Mutations in a helical minibinder directed at a bacterial RelE/ParE family toxin

The binder covered a largely helical surface on its target, a RelE/ParE family toxin from a bacterial type II toxin-antitoxin system. Leucine, isoleucine and valine side chains gave this surface a nonpolar middle, bordered by charged residues, glutamines and a tyrosine from a neighbouring strand. All structures and binding effects described here were computed, and none was measured.

Target sequence: MPRLVYLAAAQRDPLAILDYIIRESGSLAVGGAFVDRLQAHCEKLASLPGTMGRARPELLPDIRSSAYGSYVIFFRYRDEALEIVNVLEGHRDIESMFGQPPPD

Starting binder sequence: EEEEEEEEIIIENIKFFLEVFKSILEFAKKKKISKEELYALLYKLFQRLASISDLTEKQYKDLENEVEKIFEKYIKQ

Modelled complex:
Amino acid sequence: MPRLVYLAAAQRDPLAILDYIIRESGSLAVGGAFVDRLQAHCEKLASLPGTMGRARPELLPDIRSSAYGSYVIFFRYRDEALEIVNVLEGHRDIESMFGQPPPD
Amino acid sequence: EEEEEEEEIIIENIKFFLEVFKSILEFAKKKKISKEELYALLYKLFQRLASISDLTEKQYKDLENEVEKIFEKYIKQ
Repeated sequence: MPRLVYLAAAQRDPLAILDYIIRESGSLAVGGAFVDRLQAHCEKLASLPGTMGRARPELLPDIRSSAYGSYVIFFRYRDEALEIVNVLEGHRDIESMFGQPPPD
Repeated sequence: EEEEEEEEIIIENIKFFLEVFKSILEFAKKKKISKEELYALLYKLFQRLASISDLTEKQYKDLENEVEKIFEKYIKQ
């Protein structure tokens, strides 16, 4: 199976989602269960044969997306790994979030 | 070179984790959530961080110590 790798922003995204869901639902268990299922979905993407998700070349040349609930998982295939780039709610401000240029 | 930049990103992710953890503790305090439920959540957060982060053993141990200190302050109230 290809490796599942979380890039820096994707490491933070589940924590922000957890905090949000706990506050909205009033339940630590509901937030925890959702994030568990989100991680399981990412693992499933990495374990399935072929190329998963939908290509999003308008965002970045090698970026792909897969929906999970009201969230969208953005990922790419690299060096026999599936790299999770971001997990975002909806599609608002997507280009501004992906278009983060390096300083040079 | 690249190692130093990756360490900065990891340090920033650790700081973000600690801020989320404090936010959850404030929520739990207001809702009078049991110590057992908080401890279970803490355990899940550590397992999740360890499974998706590039933390060294030292960074993980330091984070664990910080989280335990914050949690102990919470339960002392």

The 77-residue binder met the target with the first two of its three helices. Helix 1 ran from target A8 past L15 to I22 and L28, and helix 2 returned from target L28 past D36 and Q39 to Y6 and Q11. All mutations were made in the binder. Each mutant was built from, and compared with, the parent sequence, meaning the best design up to that point.

(1) F16→E and I52→Y were made together. Binder F16, in helix 1, had rested on target R12, L15 and A16, and binder I52, in helix 2, on target Y6 and Q11. Predicted affinity fell sharply, and the parent sequence was kept. The mutant could not be placed reliably on the target, so its contacts were unknown. A carboxylate is costly to bury against a leucine, and tyrosine may have been too large for the isoleucine's space, but the two effects could not be separated.

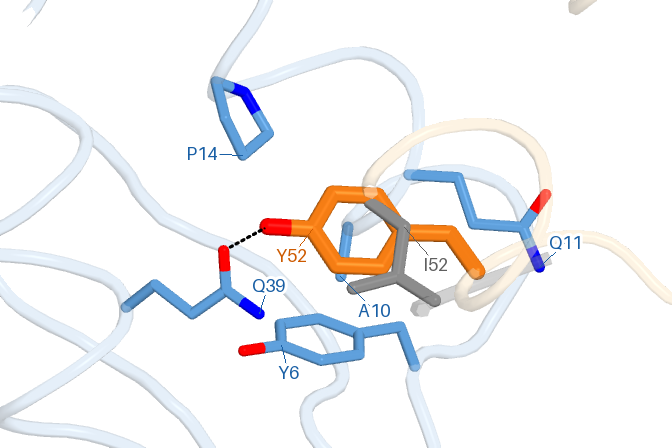
Binder I52→Y near target Y6, Q11, P14 and Q39, with the old side chain in gray, the new one in orange and target residues in blue. Here and below, any dashes link polar atoms that lie close in one sampled model; the description keeps to bonds found in a majority of the models.

(2) I24→Y replaced a helix 1 residue that had lain against target L18 and I22. The mutant was predicted to bind far more weakly and was set aside. No dependable bound structure emerged. As the only mutation, the tyrosine accounted for the loss, probably because its long, rigid ring and polar hydroxyl did not fit a nonpolar site suited to a compact branched chain.

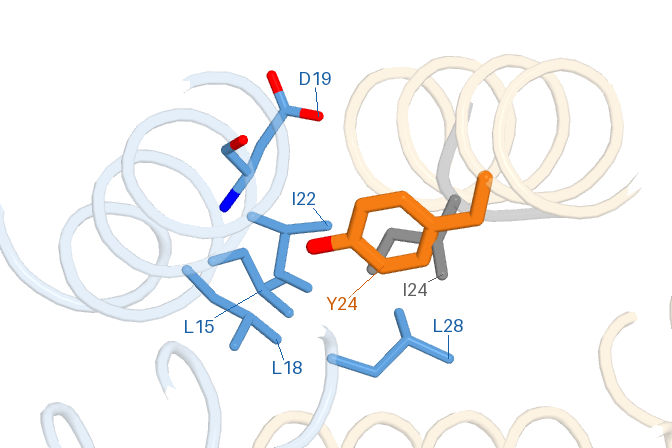
Binder I24→Y among target L15, L18, D19, I22 and L28.

(3) F27→K was paired with K44→T. Binder F27, late in helix 1, had covered target I22, G26 and L28, while binder K44, in helix 2, had formed a salt bridge with target D36. The predicted effect was strongly negative, and neither mutation was retained. The binding geometry was uncertain. The pair introduced a charge at a nonpolar patch and removed one opposite an aspartate, and either change could have been harmful.

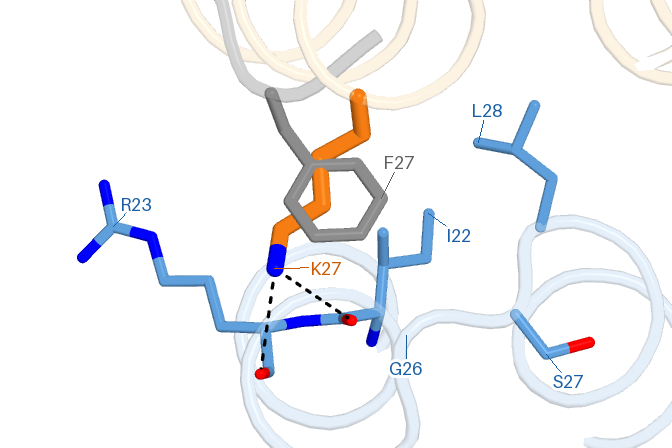
Binder F27→K beside target I22, R23, G26 and L28.

(4) R48→H and I52→D both altered helix 2. Binder R48 had leaned on target V35 and Q39 and formed a salt bridge with D36, and binder I52 had touched target Y6 and Q11. Computed binding went down, so the parent sequence stood. The new contacts could not be assigned with confidence. Histidine, shorter than arginine and mostly uncharged, would be unlikely to preserve the salt bridge, and aspartate would offer the target's tyrosine little nonpolar surface.

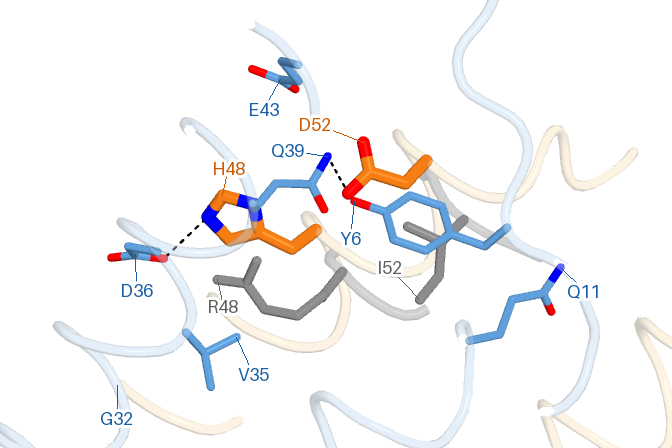
Binder R48→H and I52→D with target Y6, Q11, V35, D36 and Q39.

(5) R48→E and I52→Q changed the same binder positions, replacing the arginine paired with target D36 and the isoleucine next to target Y6 and Q11. Predicted affinity decreased greatly, and the mutant was discarded. Its position on the target was unresolved. Glutamate plausibly turned an attraction to target D36 into a repulsion, although the polar glutamine may also have contributed.

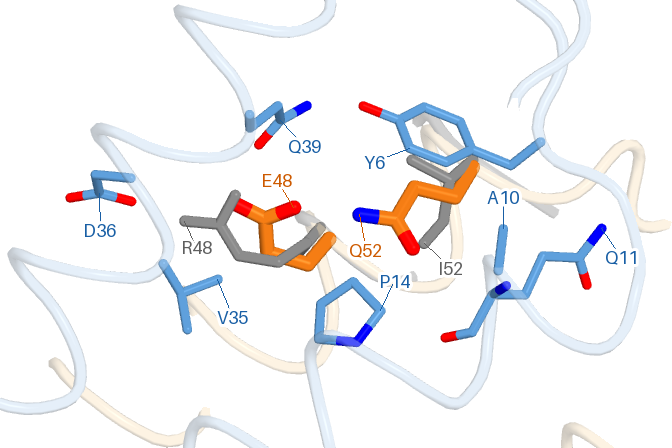
Binder R48→E and I52→Q with target Y6, Q11, P14, V35, D36 and Q39.

(6) S53→M changed a residue in the loop after helix 2, where the serine had made a hydrogen bond to target Q11. Predicted affinity rose, and the mutant became the parent sequence. Binder M53 lay against target Q11 without that bond. A hydrogen bond at the edge of an interface competes with water and may be worth little, so the surface buried by a long, flexible methionine probably more than replaced it.

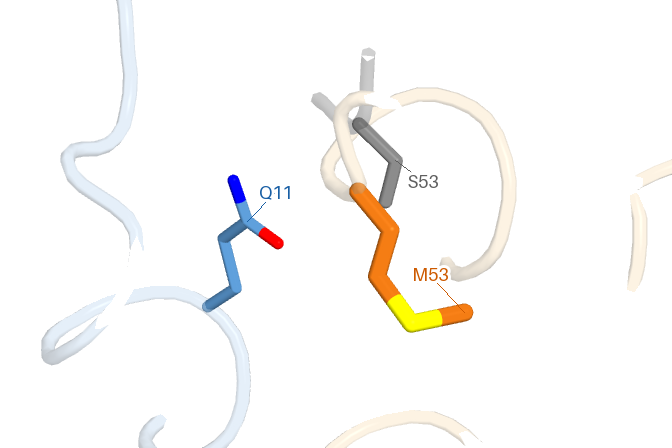
Binder S53→M next to target Q11.

(7) L49→V shortened a helix 2 side chain that had touched target L15. Computed binding was essentially unchanged, and leucine was retained. Binder V49 still reached target L15, which suggested that the smaller nonpolar residue could supply most of what the leucine had provided.

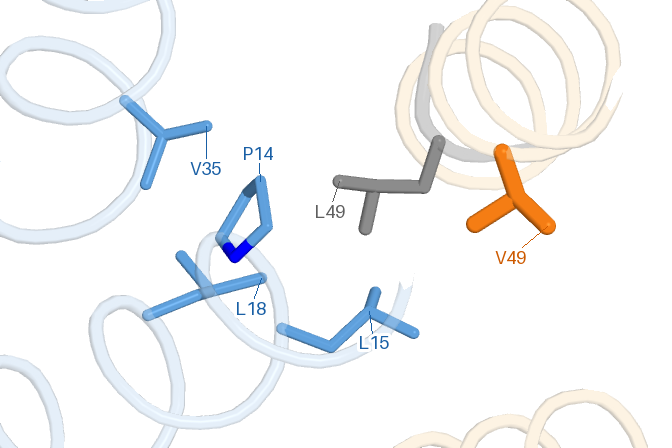
Binder L49→V facing target P14, L15, L18 and V35.

(8) F27→V was combined with L49→F. Binder F27 had contacted target I22, G26 and L28, and binder L49 had contacted target L15. The mutant was predicted to bind more tightly, and both mutations were carried forward. Binder V27 still met target I22 and L28, while binder K31 now touched target G26. Binder F49 kept its contact with target L15 and extended to P14. The larger ring may have filled spare room in the middle of the site while valine sufficed at its end, but neither mutation was tested alone.

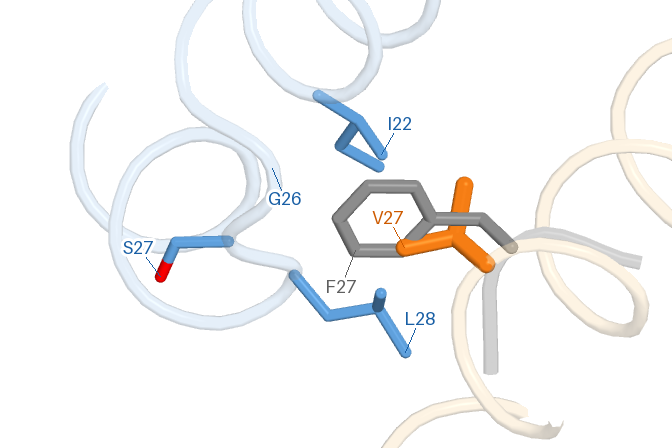
Binder F27→V beside target I22, G26, S27 and L28.

(9) E12→Q and F17→L were introduced in helix 1. Binder E12 had only grazed target R12, and binder F17 had rested on target L15. The predicted effect was positive, and this mutant became the parent sequence. Binder Q12 formed a backbone-mediated hydrogen bond with target R12, and binder L17 stayed on target L15. Elsewhere, binder R48 gained contact with target Q39 and binder F49 with target L18, whereas binder V20 left target L15 and binder I52 left target P14. The new hydrogen bond, or a resettling of the helices around the smaller leucine, could have produced the gain.

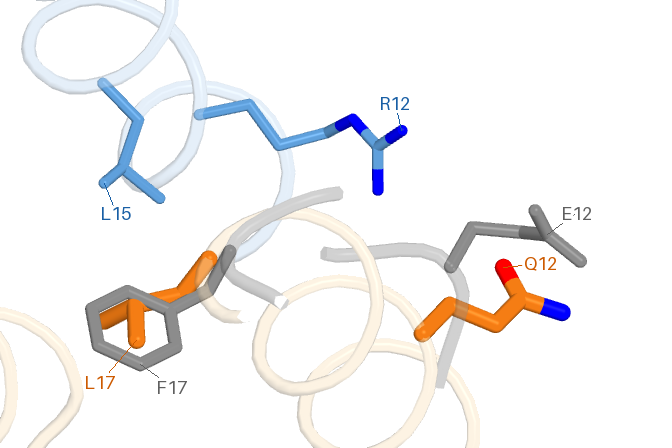
Binder F17→L and E12→Q with target R12 and L15.

(10) K31→R exchanged one basic residue for another near the end of helix 1, where the lysine had touched target G26. Predicted affinity stayed about level, and the mutation was not adopted. Binder R31 kept that contact and added a hydrogen bond to the backbone of target G26. At this peripheral site, the bond probably did little more than replace one made with water.

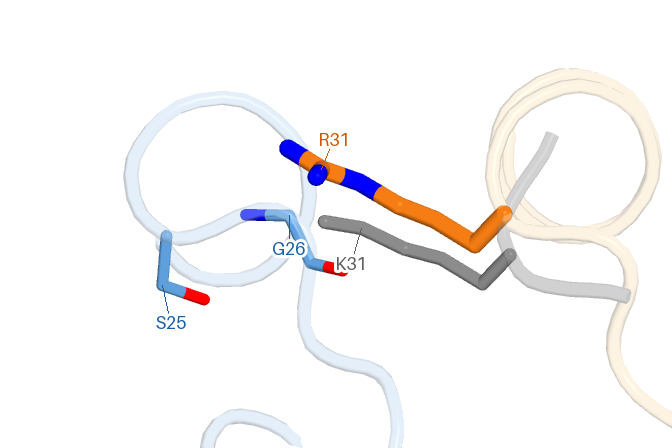
Binder K31→R near target S25 and G26.

(11) S51→K, in helix 2, was made with I75→V, in helix 3. Neither residue had a persistent contact with the target in the parent sequence. The predicted effect was neutral, and both mutations were dropped. The new side chains likewise made no lasting contact, consistent with positions outside the main interface. Binder F49 lost its contact with target L18 at no evident cost.

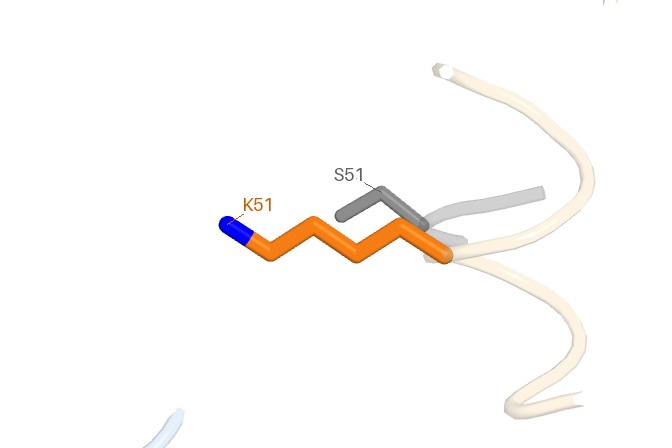
Binder S51→K, with no target residue near enough to be drawn.

(12) S23→Q lengthened a helix 1 residue that had been hydrogen bonded to target D19. Computed binding hardly moved, so serine remained. Binder Q23 instead lay along target R23 and made a hydrogen bond to it. One polar partner had apparently been traded for another of similar value.

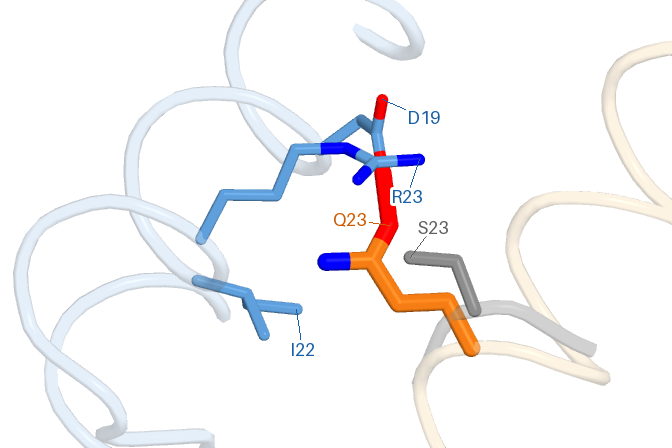
Binder S23→Q opposite target D19, I22 and R23.

(13) L41→F and S51→K were combined in helix 2. Binder L41 had touched target L28, while binder S51 had no stable partner on the target. Predicted affinity showed no clear change, and the parent sequence was kept. Binder F41 spread over target I22, L28 and G32, and binder K51 remained unengaged. However, binder R48 lost contact with target Q39 and binder F49 with target L18, so the wider reach of the ring may have been offset elsewhere.

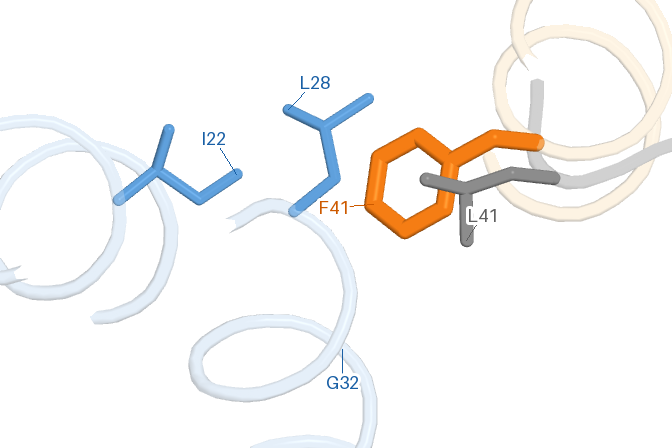
Binder L41→F with target I22, L28 and G32.

(14) I52→L moved the branch point of the side chain that had rested on target Y6 and Q11. Predicted affinity decreased, and isoleucine was retained. Binder L52 still touched target Y6, but its packing against target Q11 gave way to a hydrogen bond involving the backbone. Because the two residues are alike in size and hydrophobicity, the loss suggested that this site was sensitive to side-chain shape.

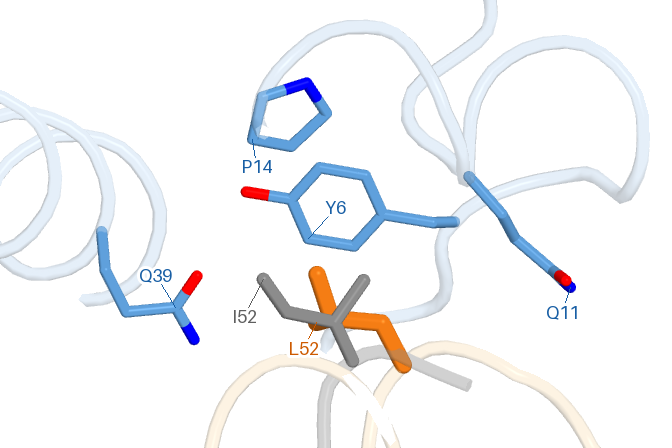
Binder I52→L near target Y6, Q11, P14 and Q39.

(15) L17→N was paired with F49→I. Binder L17 had lain on target L15, and binder F49 had spanned target P14, L15, L18 and V35. Computed binding went down steeply, and the mutant was discarded. Binder N17 still touched target L15 and made a hydrogen bond to the backbone of target Q11, but binder I49 reached only target L15. Contacts also shifted along helix 1: binder F16 left target L15, and binder I24 and V27 left target L28. New contacts from binder V20, I24 and K31 to target L15, L18 and the G26 backbone, respectively, did not compensate. Burying a polar amide and removing the broad ring may both have disturbed the nonpolar centre.

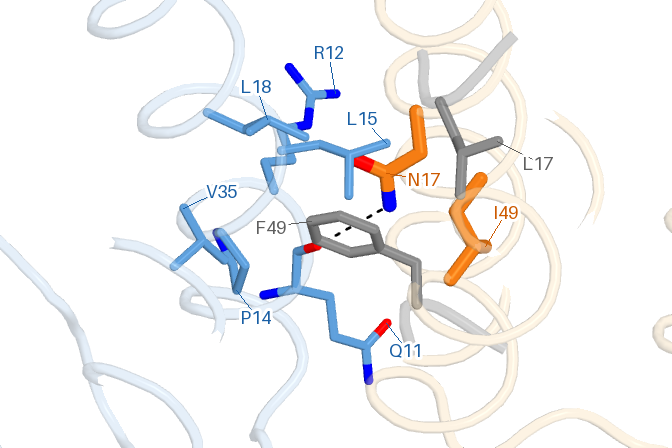
Binder F49→I and L17→N around target Q11, P14, L15, L18 and V35.

(16) L41→F and L45→M altered successive turns of helix 2, where binder L41 had met target L28 and binder L45 had met target L18. Predicted affinity increased, and both mutations entered the parent sequence. Binder F41 covered target I22, L28 and G32, while binder M45 kept target L18 and also reached G32. Glycine leaves a hollow on a helix surface, which the two side chains plausibly filled. L41→F had been neutral alongside S51→K in mutant 13, pointing to the methionine or to its partnership with the ring, although L45→M was never tested alone.

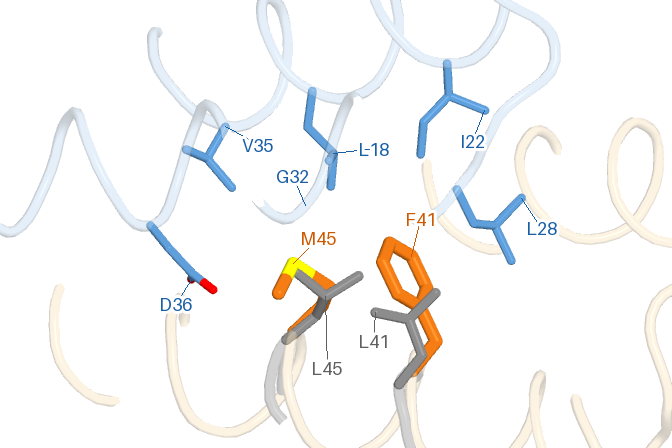
Binder L41→F and L45→M with target L18, I22, L28 and G32.

(17) F16→I was made with N65→K. Binder F16 had covered target R12, L15 and A16, whereas binder N65, in helix 3, had no consistent target contact. The mutant was predicted to bind about as tightly as the parent sequence and was not carried forward. Binder I16 kept target R12 and L15 but not A16, and binder K65 found no steady partner. Binder E6 lost contact with target A8, while binder V20 reached target L15, binder F49 reached target V35, and binder R48 made a hydrogen bond to target Q39. The gains and losses may have balanced, and an aromatic ring seemed dispensable at binder position 16 when the replacement was nonpolar.

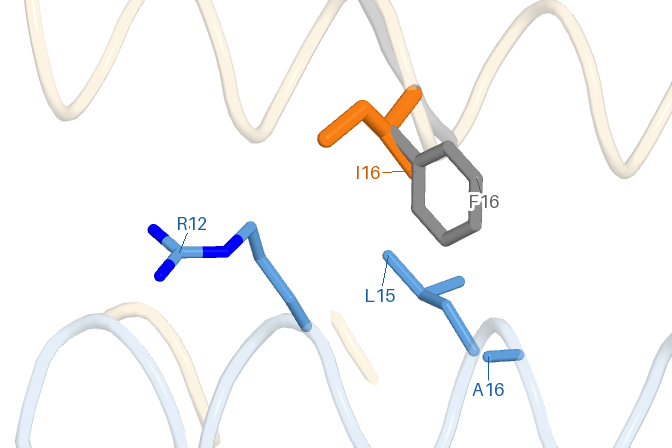
Binder F16→I facing target R12, L15 and A16.

(18) K22→E and K31→R were combined in helix 1. Binder K22 had made no sustained contact with the target, and binder K31 had touched target G26. Computed binding remained much the same, and neither mutation was kept. Binder E22 did not engage the target, which probably explained the tolerance of a reversed charge. Binder R31 again touched target G26 and bonded to its backbone, with no more apparent benefit than in mutant 10.

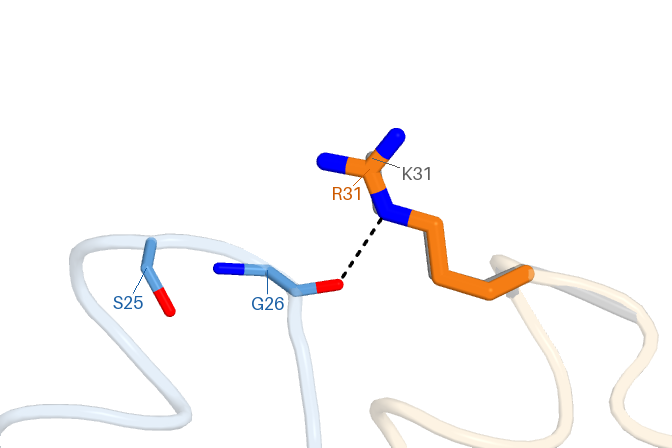
Binder K31→R alongside target S25 and G26.

(19) S23→N replaced the helix 1 serine that had made a hydrogen bond to target D19. Predicted affinity was effectively unaltered, and the parent sequence stood. Binder N23 bonded to the same aspartate, so the amide appeared to do the same job as the hydroxyl.

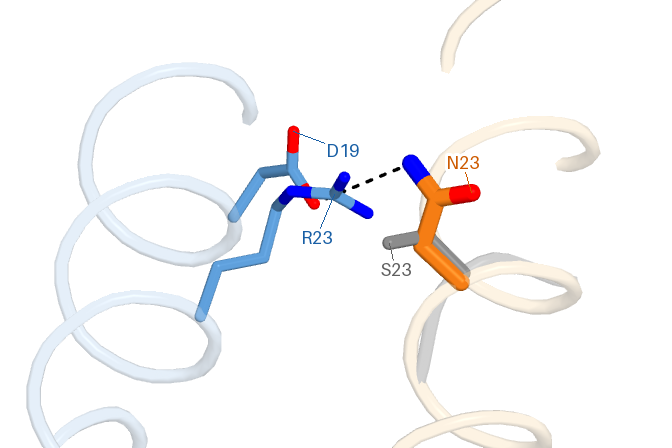
Binder S23→N opposite target D19 and R23.

The best design overall was mutant 16, which carried E12→Q, F17→L, F27→V, L41→F, L45→M, L49→F and S53→M. It was predicted to bind far more tightly than the starting binder, and its interface was modelled with confidence.

Final binder sequence: EEEEEEEEIIIQNIKFLLEVFKSILEVAKKKKISKEELYAFLYKMFQRFASIMDLTEKQYKDLENEVEKIFEKYIKQ

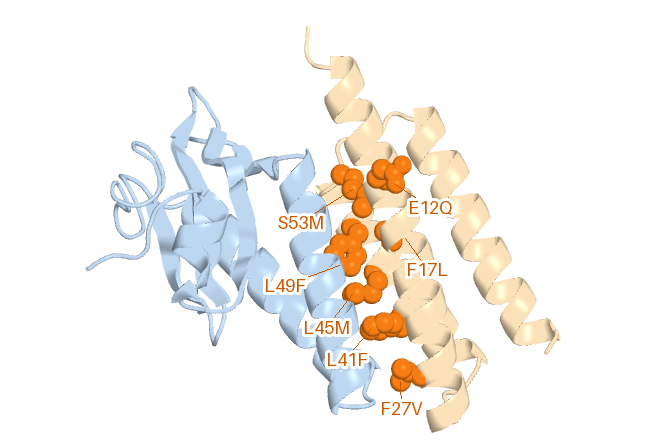
The whole final complex, with the target in pale blue, the binder in pale orange and the side chains that differ from the starting binder as orange spheres.

Taken together, the predictions favored continuous nonpolar cover over target P14, L15, L18, I22, L28 and G32. Helix 1 supplied binder F16, L17, I24 and V27, with moderately sized aliphatic residues serving at the last three positions and isoleucine tolerated at 16. Helix 2 supplied the larger or longer binder residues F41, M45 and F49, although each arrived with a second mutation and its own share remained uncertain. Near target Y6 and Q11, the predictions preferred isoleucine to leucine at binder position 52 and methionine to serine at 53.

Around this core, the favored designs kept binder K44 and R48 as positive partners for target D36, and binder N13, which was never varied, as a hydrogen-bonding partner for target Q11 and the A8 backbone. Serine, asparagine and glutamine served about equally at binder position 23, and an extra hydrogen bond from position 31 brought no clear predicted gain. The predictions argued against tyrosine at binder position 24. On the less direct evidence of paired mutations, they also argued against charged or polar residues at binder positions 16, 17, 27 and 52, against giving up the ring at 49, and against removing or reversing the positive charges facing target D36.